The target is an archaeal radical SAM protein, possibly just one domain of it.

Target sequence: MFIDVCFPKNNEEEFLRTAERLSIGGLCFVYGGQAMGQIVHGKMPVWSASSGAAKIPGTLFGLVPLSRNISKAGKIVYYYIPAEEKPRFHYPLKEINQVVMKDLKMHGRILGFSFASVLHGSPKDIEKIRFVAGLAEKYKVKTFFASFAASPEELRSEKEMLGAARAMRMKCGIGVPEDFLSADNKNF

Starting minibinder sequence: MTPAERRRKQDIQLLQILIEDAEERIADLERRGPGSAEDREELRTNKADLADYRRRLAAAQAQ

In silico complex, binder last:
């Protein structure tokens, strides 16, 4: 089942409608410090995760950006290149090297790559994503490719995402592996 | 930029990426010569996909 990842901004229903049109099998909504804005029922399986240090009530696991302080991160870590110059929070790690990858592997973490970053990335950003994915492969870090969509229009079909992952020579599955989502999802 | 204009720009970028991948894969499969039944089906699928991507790219660029 294709389970995608998104960052809702009080628009969970629009994400669900778009995901349904695209035949996406489920959505993981990631919250960065605000309460979950709505109750979601019926269309597809939904998971809720926290990207910050403070646990959002009702979220069941962490889904956090790649950062210096990985020891506080949940099991799912993601690499995202913002469209804007510098985000106020979750400053990107300046260097991604073998030490970062060995730490991810040692702690049994999975690394997610952002399809949204591919959609709005410069050629240089795309090369950075390819470099990090290659490094993760070298050090046998488990990886996946998902939208990490900041808006519903950044969602695409599984076929298109698979094509993009292949074009970037990424040897990872599309969507979040279900075994990382089995705990604490109250919408099952 | 409107959500529709953002979607169009992102679709153009995605389609360009997919076209390059399909072209490279087709060239690789044809270079290897006759292969397994799976290889022949992959070639057929990539050619159909490439035609679809090119049509969609042209439509998106004409807007």
């Amino acid at each position: 089942m294709f389970i995608d990842v998104c960052f809702p901004k009080n628009n969970e229903e629009e994400f669900l409608r778009t995901a349904e049109r695209l035949s996406i099998g489920g959505l993981c909504f990631v919250y960065g410090g605000q309460a979950m804005g709505q109750i979601v029922h019926g269309k597809m399986p939904v998971w809720s995760a926290s990207s910050g240090a403070a646990k959002i009530p009702g979220t069941l696991f962490g889904l956090v950006p790649l950062s210096r302080n990985i020891s506080k991160a949940g099991k799912i870590v993601y690499y995202y290149i913002p469209a804007e110059e510098k985000p106020r929070f979750h400053y990107p790690l300046k260097e991604i090297n073998q030490v970062v990858m060995k730490d991810l592997k040692m702690h049994g973490r999975i690394l997610g790559f952002s399809f949204a970053s591919v959609l709005h990335g410069s050629p240089k950003d795309i090369e950075k994503i390819r470099f990090v994915a290659g490094l993760a492969e070298k050090y046998k870090v488990k990886t996946f490719f998902a939208s990490f969509a900041a808006s519903p229009e950044e969602l695409r079909s599984e076929k298109e995402m698979l094509g993009a992952a292949r074009a970037m020579r990424m040897k990872c599955g599309i969507g979040v592996p279900e075994d990382f989502l089995s705990a604490d999802n109250k919408n099952f | 930029m409107t959500p529709a204009e953002r979607r169009r720009k992102q679709d153009i970028q995605l389609l360009q990426i997919l076209i390059e991948d399909a072209e490279e894969r087709i060239a690789d499969l044809e270079r290897r010569g006759p292969g397994s039944a799976e290889d022949r089906e992959e070639l057929r699928t990539n050619k159909a996909d490439l035609a679809d991507y090119r049509r969609r790219l042209a439509a998106a660029q004409a807007q």

Every structure here, and every gain, loss or tie in binding, is a computational estimate rather than a measurement.

## Mutant 1

True or false: compared with the starting design, our first incumbent, R25S changes predicted binding very little.

Result: False; predicted binding deteriorates sharply. R25, on the binder's first helix, has no steady contact with the target, and the serine only grazes target R166. The contacts do not explain so large a loss. The incumbent stays.

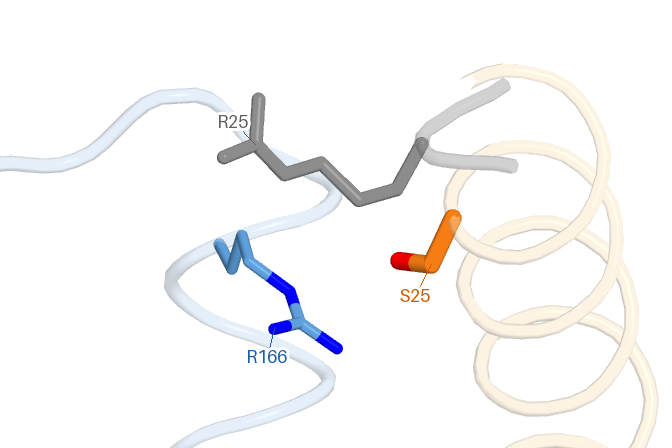
R25S near target R166, with the old side chain in gray, the new one in orange and target residues in blue. Here and below, any dashes link polar atoms that lie close in one sampled model; a bond that most other predictions lack is treated as absent in the text.

## Mutant 2

Does R7L confer improved recognition of the target in the model?

Result: No, predicted recognition worsens. Binder R7, in the first helix, lies against target R156 despite their shared positive charge. Leucine removes that repulsion but also loses the contact, and merely brushes target E153. The packing of the long arginine seems worth more than its charge costs, and R7 is kept.

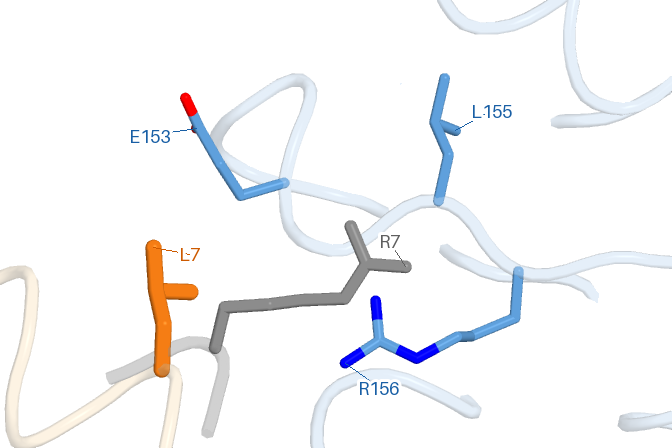
R7L with target E153, L155 and R156.

## Mutant 3

Is the R7N/L14Y/N46Q mutant predicted to hold onto the target as well as the incumbent?

Result: No, it is expected to hold on far less well, and it cannot be placed reliably on the target. In the incumbent, binder R7 rests on target R156, binder L14 nestles among target F115, L119, R156 and E160, and N46, on the binder's second helix, just reaches target R166. A bulky tyrosine may crowd the leucine's site, but the blame cannot be divided among the three edits. None is kept.

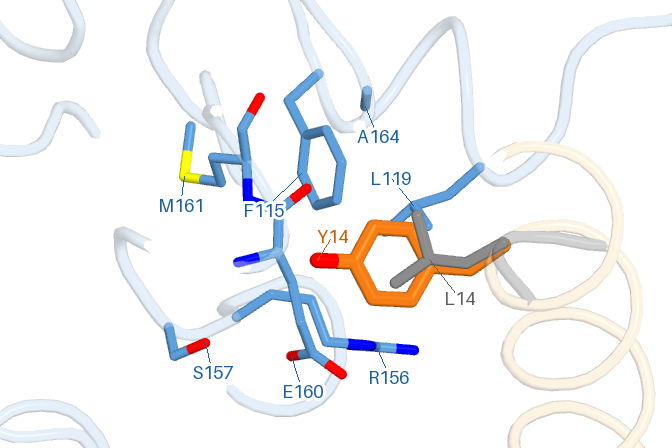
L14Y laid onto the incumbent's pose, with target residues including F115, L119, R156 and E160.

## Mutant 4

True or false: compared with the incumbent, R7M/L14K/D49E changes predicted binding very little.

Result: False; computed binding falls steeply, and no trustworthy pose emerges. Besides replacing binder R7, the edits put a charge in the partly hydrophobic site of binder L14 and lengthen binder D49, which forms a salt bridge with target K159. Burying lysine beside target F115 and L119 is plausibly costly, although this mutant does not isolate it. The incumbent stands.

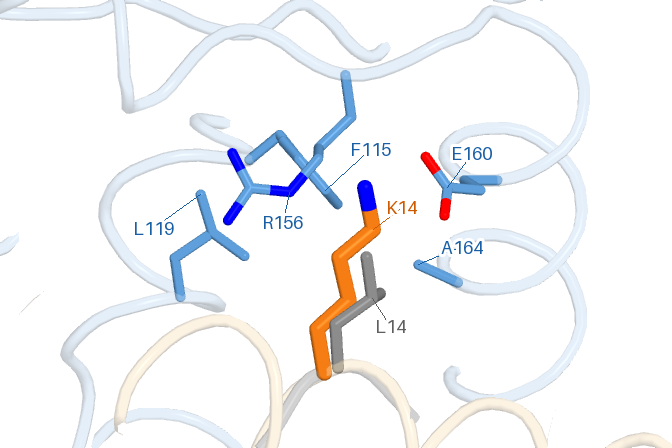
L14K laid onto the incumbent's pose, with target F115, L119, R156, E160 and A164.

## Mutant 5

Does D11Y confer improved recognition of the target in the model?

Result: No, predicted recognition is much worse, and the binder's placement becomes uncertain. Binder D11, in the first helix, forms a salt bridge with target R156. Tyrosine gives up the negative charge and adds a large ring, and either could account for the loss. D11 stays.

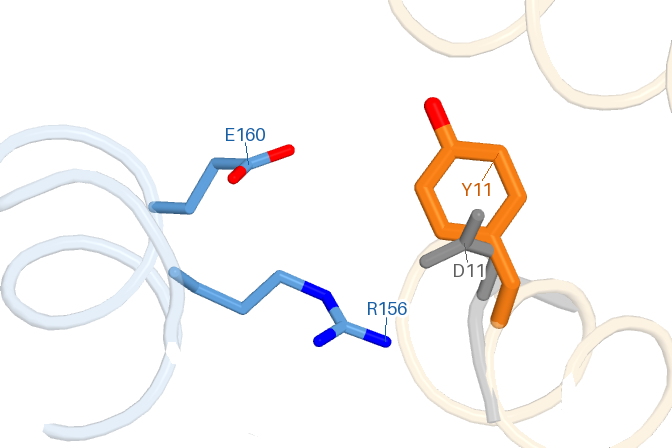
D11Y laid onto the incumbent's pose, with target R156 and E160.

## Mutant 6

Is the L14F mutant expected to grip the target as well as the incumbent?

Result: No, its predicted grip is far weaker, again without a dependable pose. Phenylalanine is hydrophobic like leucine, but larger and more rigid. The space beside target F115 and L119 therefore seems to demand a particular shape as well as a nonpolar side chain, which also fits the tyrosine and lysine mutants. Binder L14 is retained.

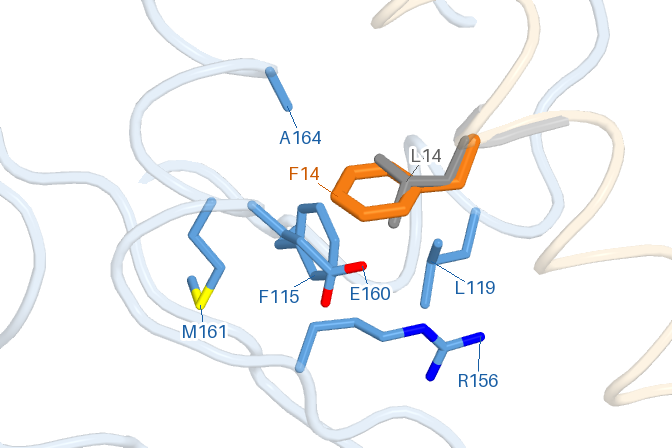
L14F laid onto the incumbent's pose, with target residues including F115, L119, R156 and E160.

## Mutant 7

True or false: compared with the incumbent, Q13H/R25S/E38A changes predicted binding very little.

Result: False; predicted binding improves. Binder Q13, in the first helix, hydrogen-bonds to the backbone of target V118, L119 and G121. Histidine keeps the bonds to V118 and G121 and leans against L119. Binder positions 25 and 38 make no steady contact before or after.

Elsewhere, binder R7 gains a hydrogen bond to the backbone of target L155, and binder I17 meets target I126. On the other side of the ledger, binder D11 nears the like-charged target E160, binder L14 loses contact with target R156 and E160, and binder D21 stops resting on target R166.

Histidine is a plausible contributor, but no edit can be credited alone, and the contacts do not show why R25S is tolerated here after its earlier showing. All three edits pass into the new incumbent.

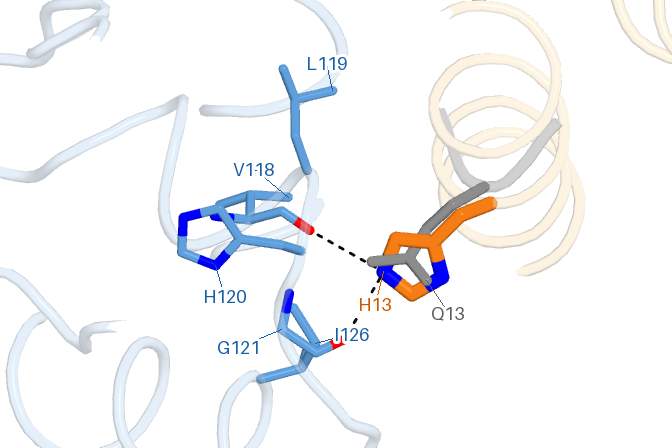
Q13H with target V118, L119, H120, G121 and I126.

## Mutant 8

Does R56Q confer improved recognition of the target in the model?

Result: No; predicted recognition is essentially unaffected. Binder R56, in the second helix, forms a salt bridge with target E160, whereas glutamine makes no lasting contact. The bridge apparently adds little, as can happen when water competes for both charges. The incumbent keeps R56.

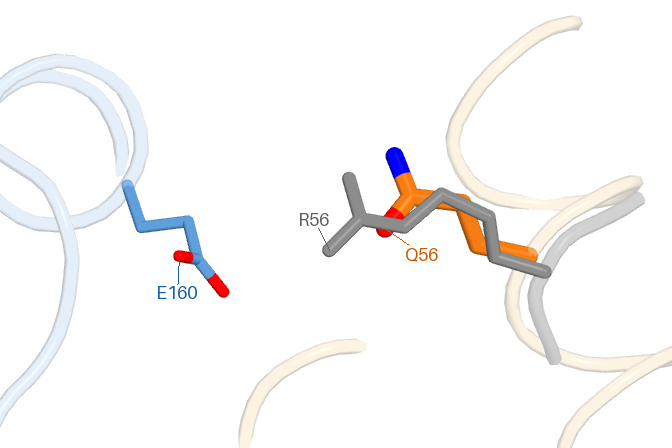
R56Q with target E160.

## Mutant 9

Is the Q10R mutant predicted to hold onto the target as well as the incumbent?

Result: No, it is expected to hold on far less well, and its position on the target is unresolved. Binder Q10, in the first helix, sits against target L119. Arginine brings extra length and a positive charge next to that nonpolar side chain and near target R156, so crowding or repulsion may be responsible. Q10 stays.

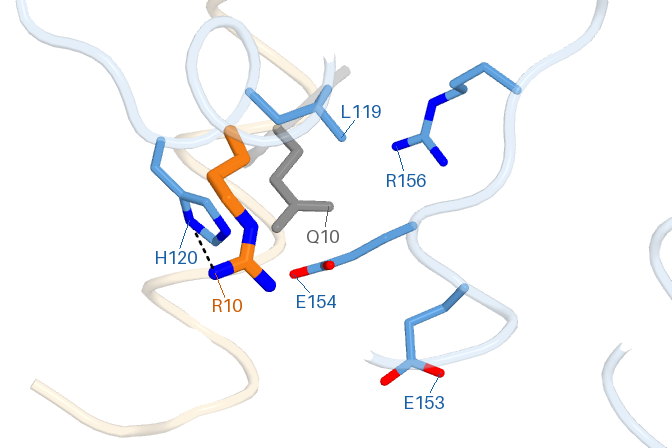
Q10R with target L119, H120, E153, E154 and R156.

## Mutant 10

True or false: compared with the incumbent, N46D changes predicted binding very little.

Result: False; computed binding strengthens. Binder N46 only skims target R166, while aspartate, nearly the same shape but negatively charged, forms a salt bridge with it. Binder E42 now bridges to R166 as well, and binder D21 settles against it again, though D21 loses a salt bridge with target R169. Binder D49 regains its bridge to target K159. Surrounding R166 with acidic side chains from both helices probably explains the gain. N46D joins the incumbent.

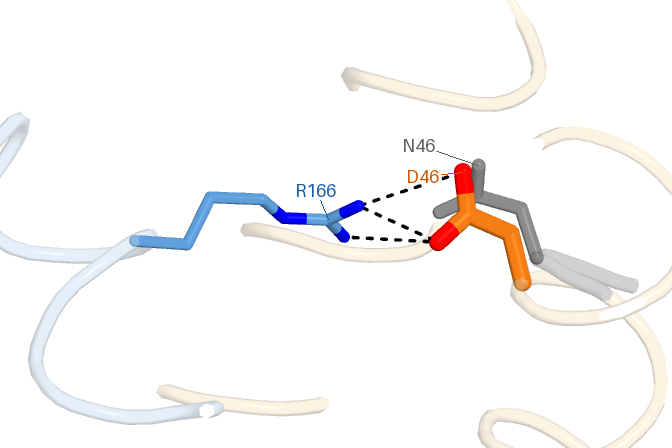
N46D with target R166.

## Mutant 11

Does A22Q confer improved recognition of the target in the model?

Result: No, predicted recognition worsens. Binder A22, in the first helix, makes only glancing contact with target R166. Glutamine hydrogen-bonds to that arginine, but the salt bridge from binder E42 disappears. A neutral partner may be displacing a more valuable charged one. A22 is kept.

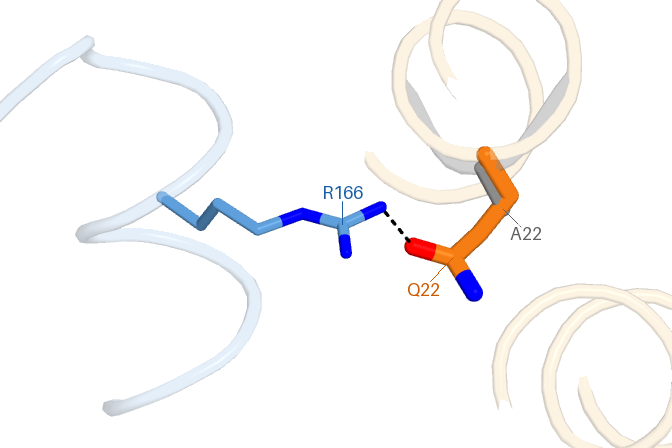
A22Q with target R166.

## Mutant 12

Is the Q10D mutant expected to grip the target as well as the incumbent?

Result: No, its predicted grip is weaker. Aspartate still touches target L119, but binder R6 loses its packing and salt bridge with target E153. Binder L14 regains contact with target E160, and binder D11 is no longer close to that like charge. Together with Q10R, this suggests that the spot beside L119 suits neutral glutamine better than a charge of either sign. The incumbent stands.

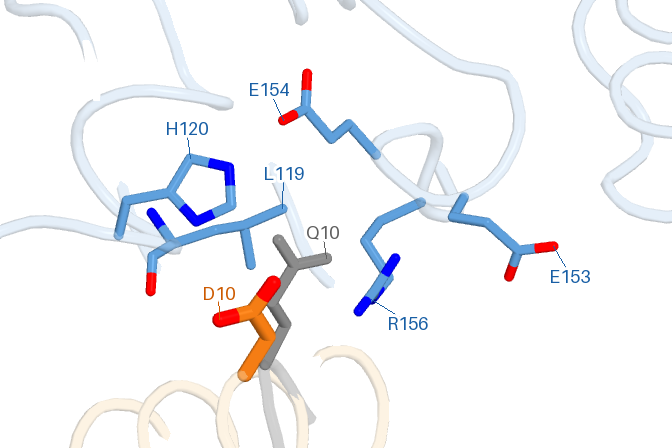
Q10D with target L119, H120, E153, E154 and R156.

## Mutant 13

True or false: compared with the incumbent, R6I changes predicted binding very little.

Result: True. Binder R6, near the start of the first helix, lies along target E153 and forms a salt bridge with it, while isoleucine has no steady partner. The shifts of binder L14 and D11 relative to target E160 seen with Q10D recur. This bridge looks dispensable, so its loss probably does not explain the Q10D result. The incumbent keeps R6.

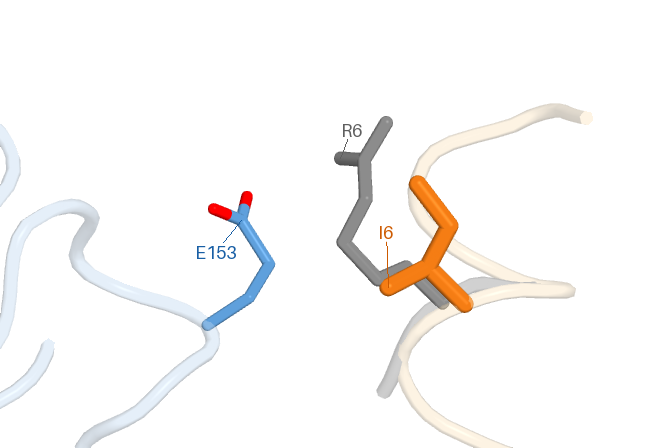
R6I with target E153.

## Mutant 14

Does R7Q/H13Q/A59R confer improved recognition of the target in the model?

Result: No, predicted recognition is much worse. Glutamine at binder position 7 touches target E153, giving up the arginine's contact with target R156 and its hydrogen bond to the target L155 backbone. Glutamine at binder position 13 keeps the backbone bonds to target V118 and G121 but loses the histidine's packing against L119. Binder position 59 makes no steady contact either way, and binder R6 no longer rests on target E153. The losses at 7 and 13 are likely suspects, though their shares are unknown. No edit is kept.

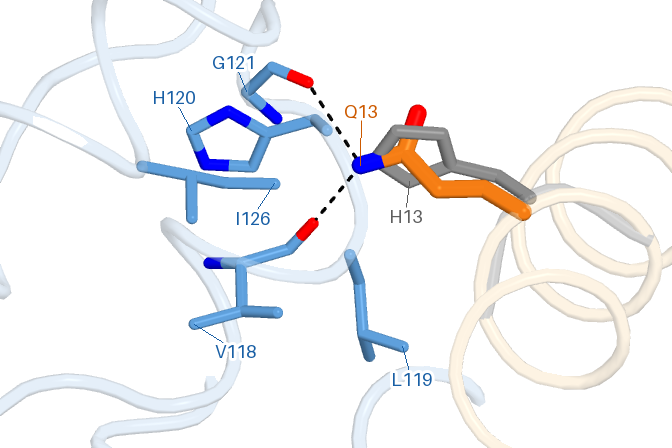
H13Q with target V118, L119, H120, G121 and I126.

## Mutant 15

Is the P3G/Q10N/L18A mutant predicted to hold onto the target as well as the incumbent?

Result: No, it is expected to hold on far less well, and it adopts a different pose. Binder position 3 loses a faint contact with target E153, position 10 moves from target L119 to E127, and position 18 loses its contact with target G163. Glycine has no side chain, so alanine may be too short to replace leucine against it, but the edits cannot be separated. The incumbent remains.

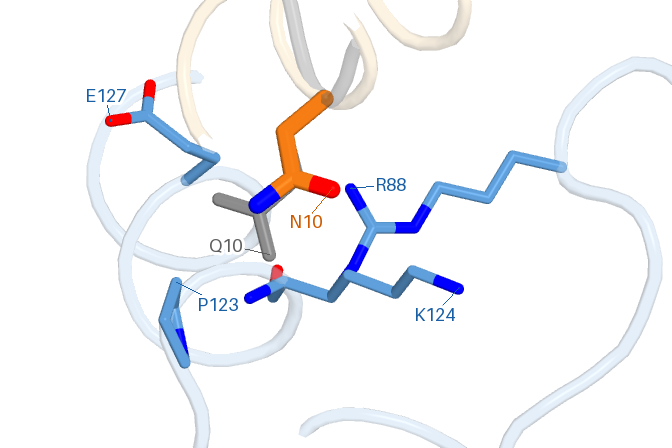
Q10N, with the old binder laid onto the new pose, beside target R88, P123, K124 and E127.

## What the target wants

The best design carries Q13H/R25S/E38A/N46D. It is predicted to bind far better than the starting design, with a confidently modelled interface.

Final sequence: MTPAERRRKQDIHLLQILIEDAEESIADLERRGPGSAADREELRTDKADLADYRRRLAAAQAQ

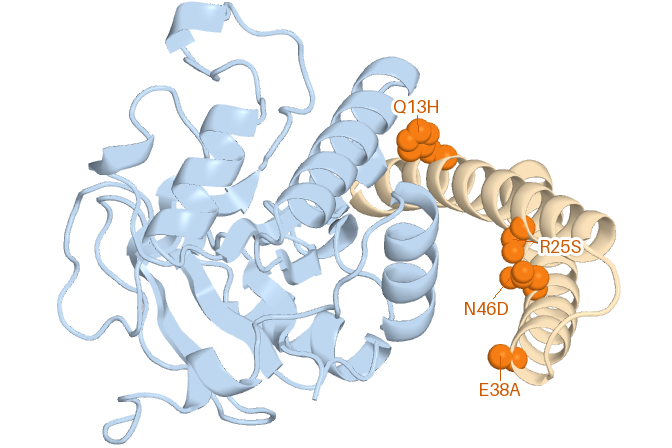
The final complex, with the target in pale blue, the binder in pale orange and the side chains that differ from the start as orange spheres.

The predictions favor a first helix that fits closely around target F115, L119 and R156. That means leucine at binder position 14, neutral glutamine at 10, aspartate at 11 to pair with target R156, and arginine at 7 to lie along R156 and reach the L155 backbone. Histidine at binder position 13 and leucine at 18 also look useful, though neither is tested alone.

They also favor negative charge around target R166, supplied by binder D21, E42 and D46, with a small residue at binder position 22. Binder D49 pairs with target K159, but its separate worth is unknown. The salt bridges from binder R6 and R56 each appear expendable.

The changes to avoid, on these predictions, are an aromatic ring at binder position 11 or 14, a charge at 10, a shorter neutral side chain at 7, and a new hydrogen bond to target R166 that comes at the price of a salt bridge.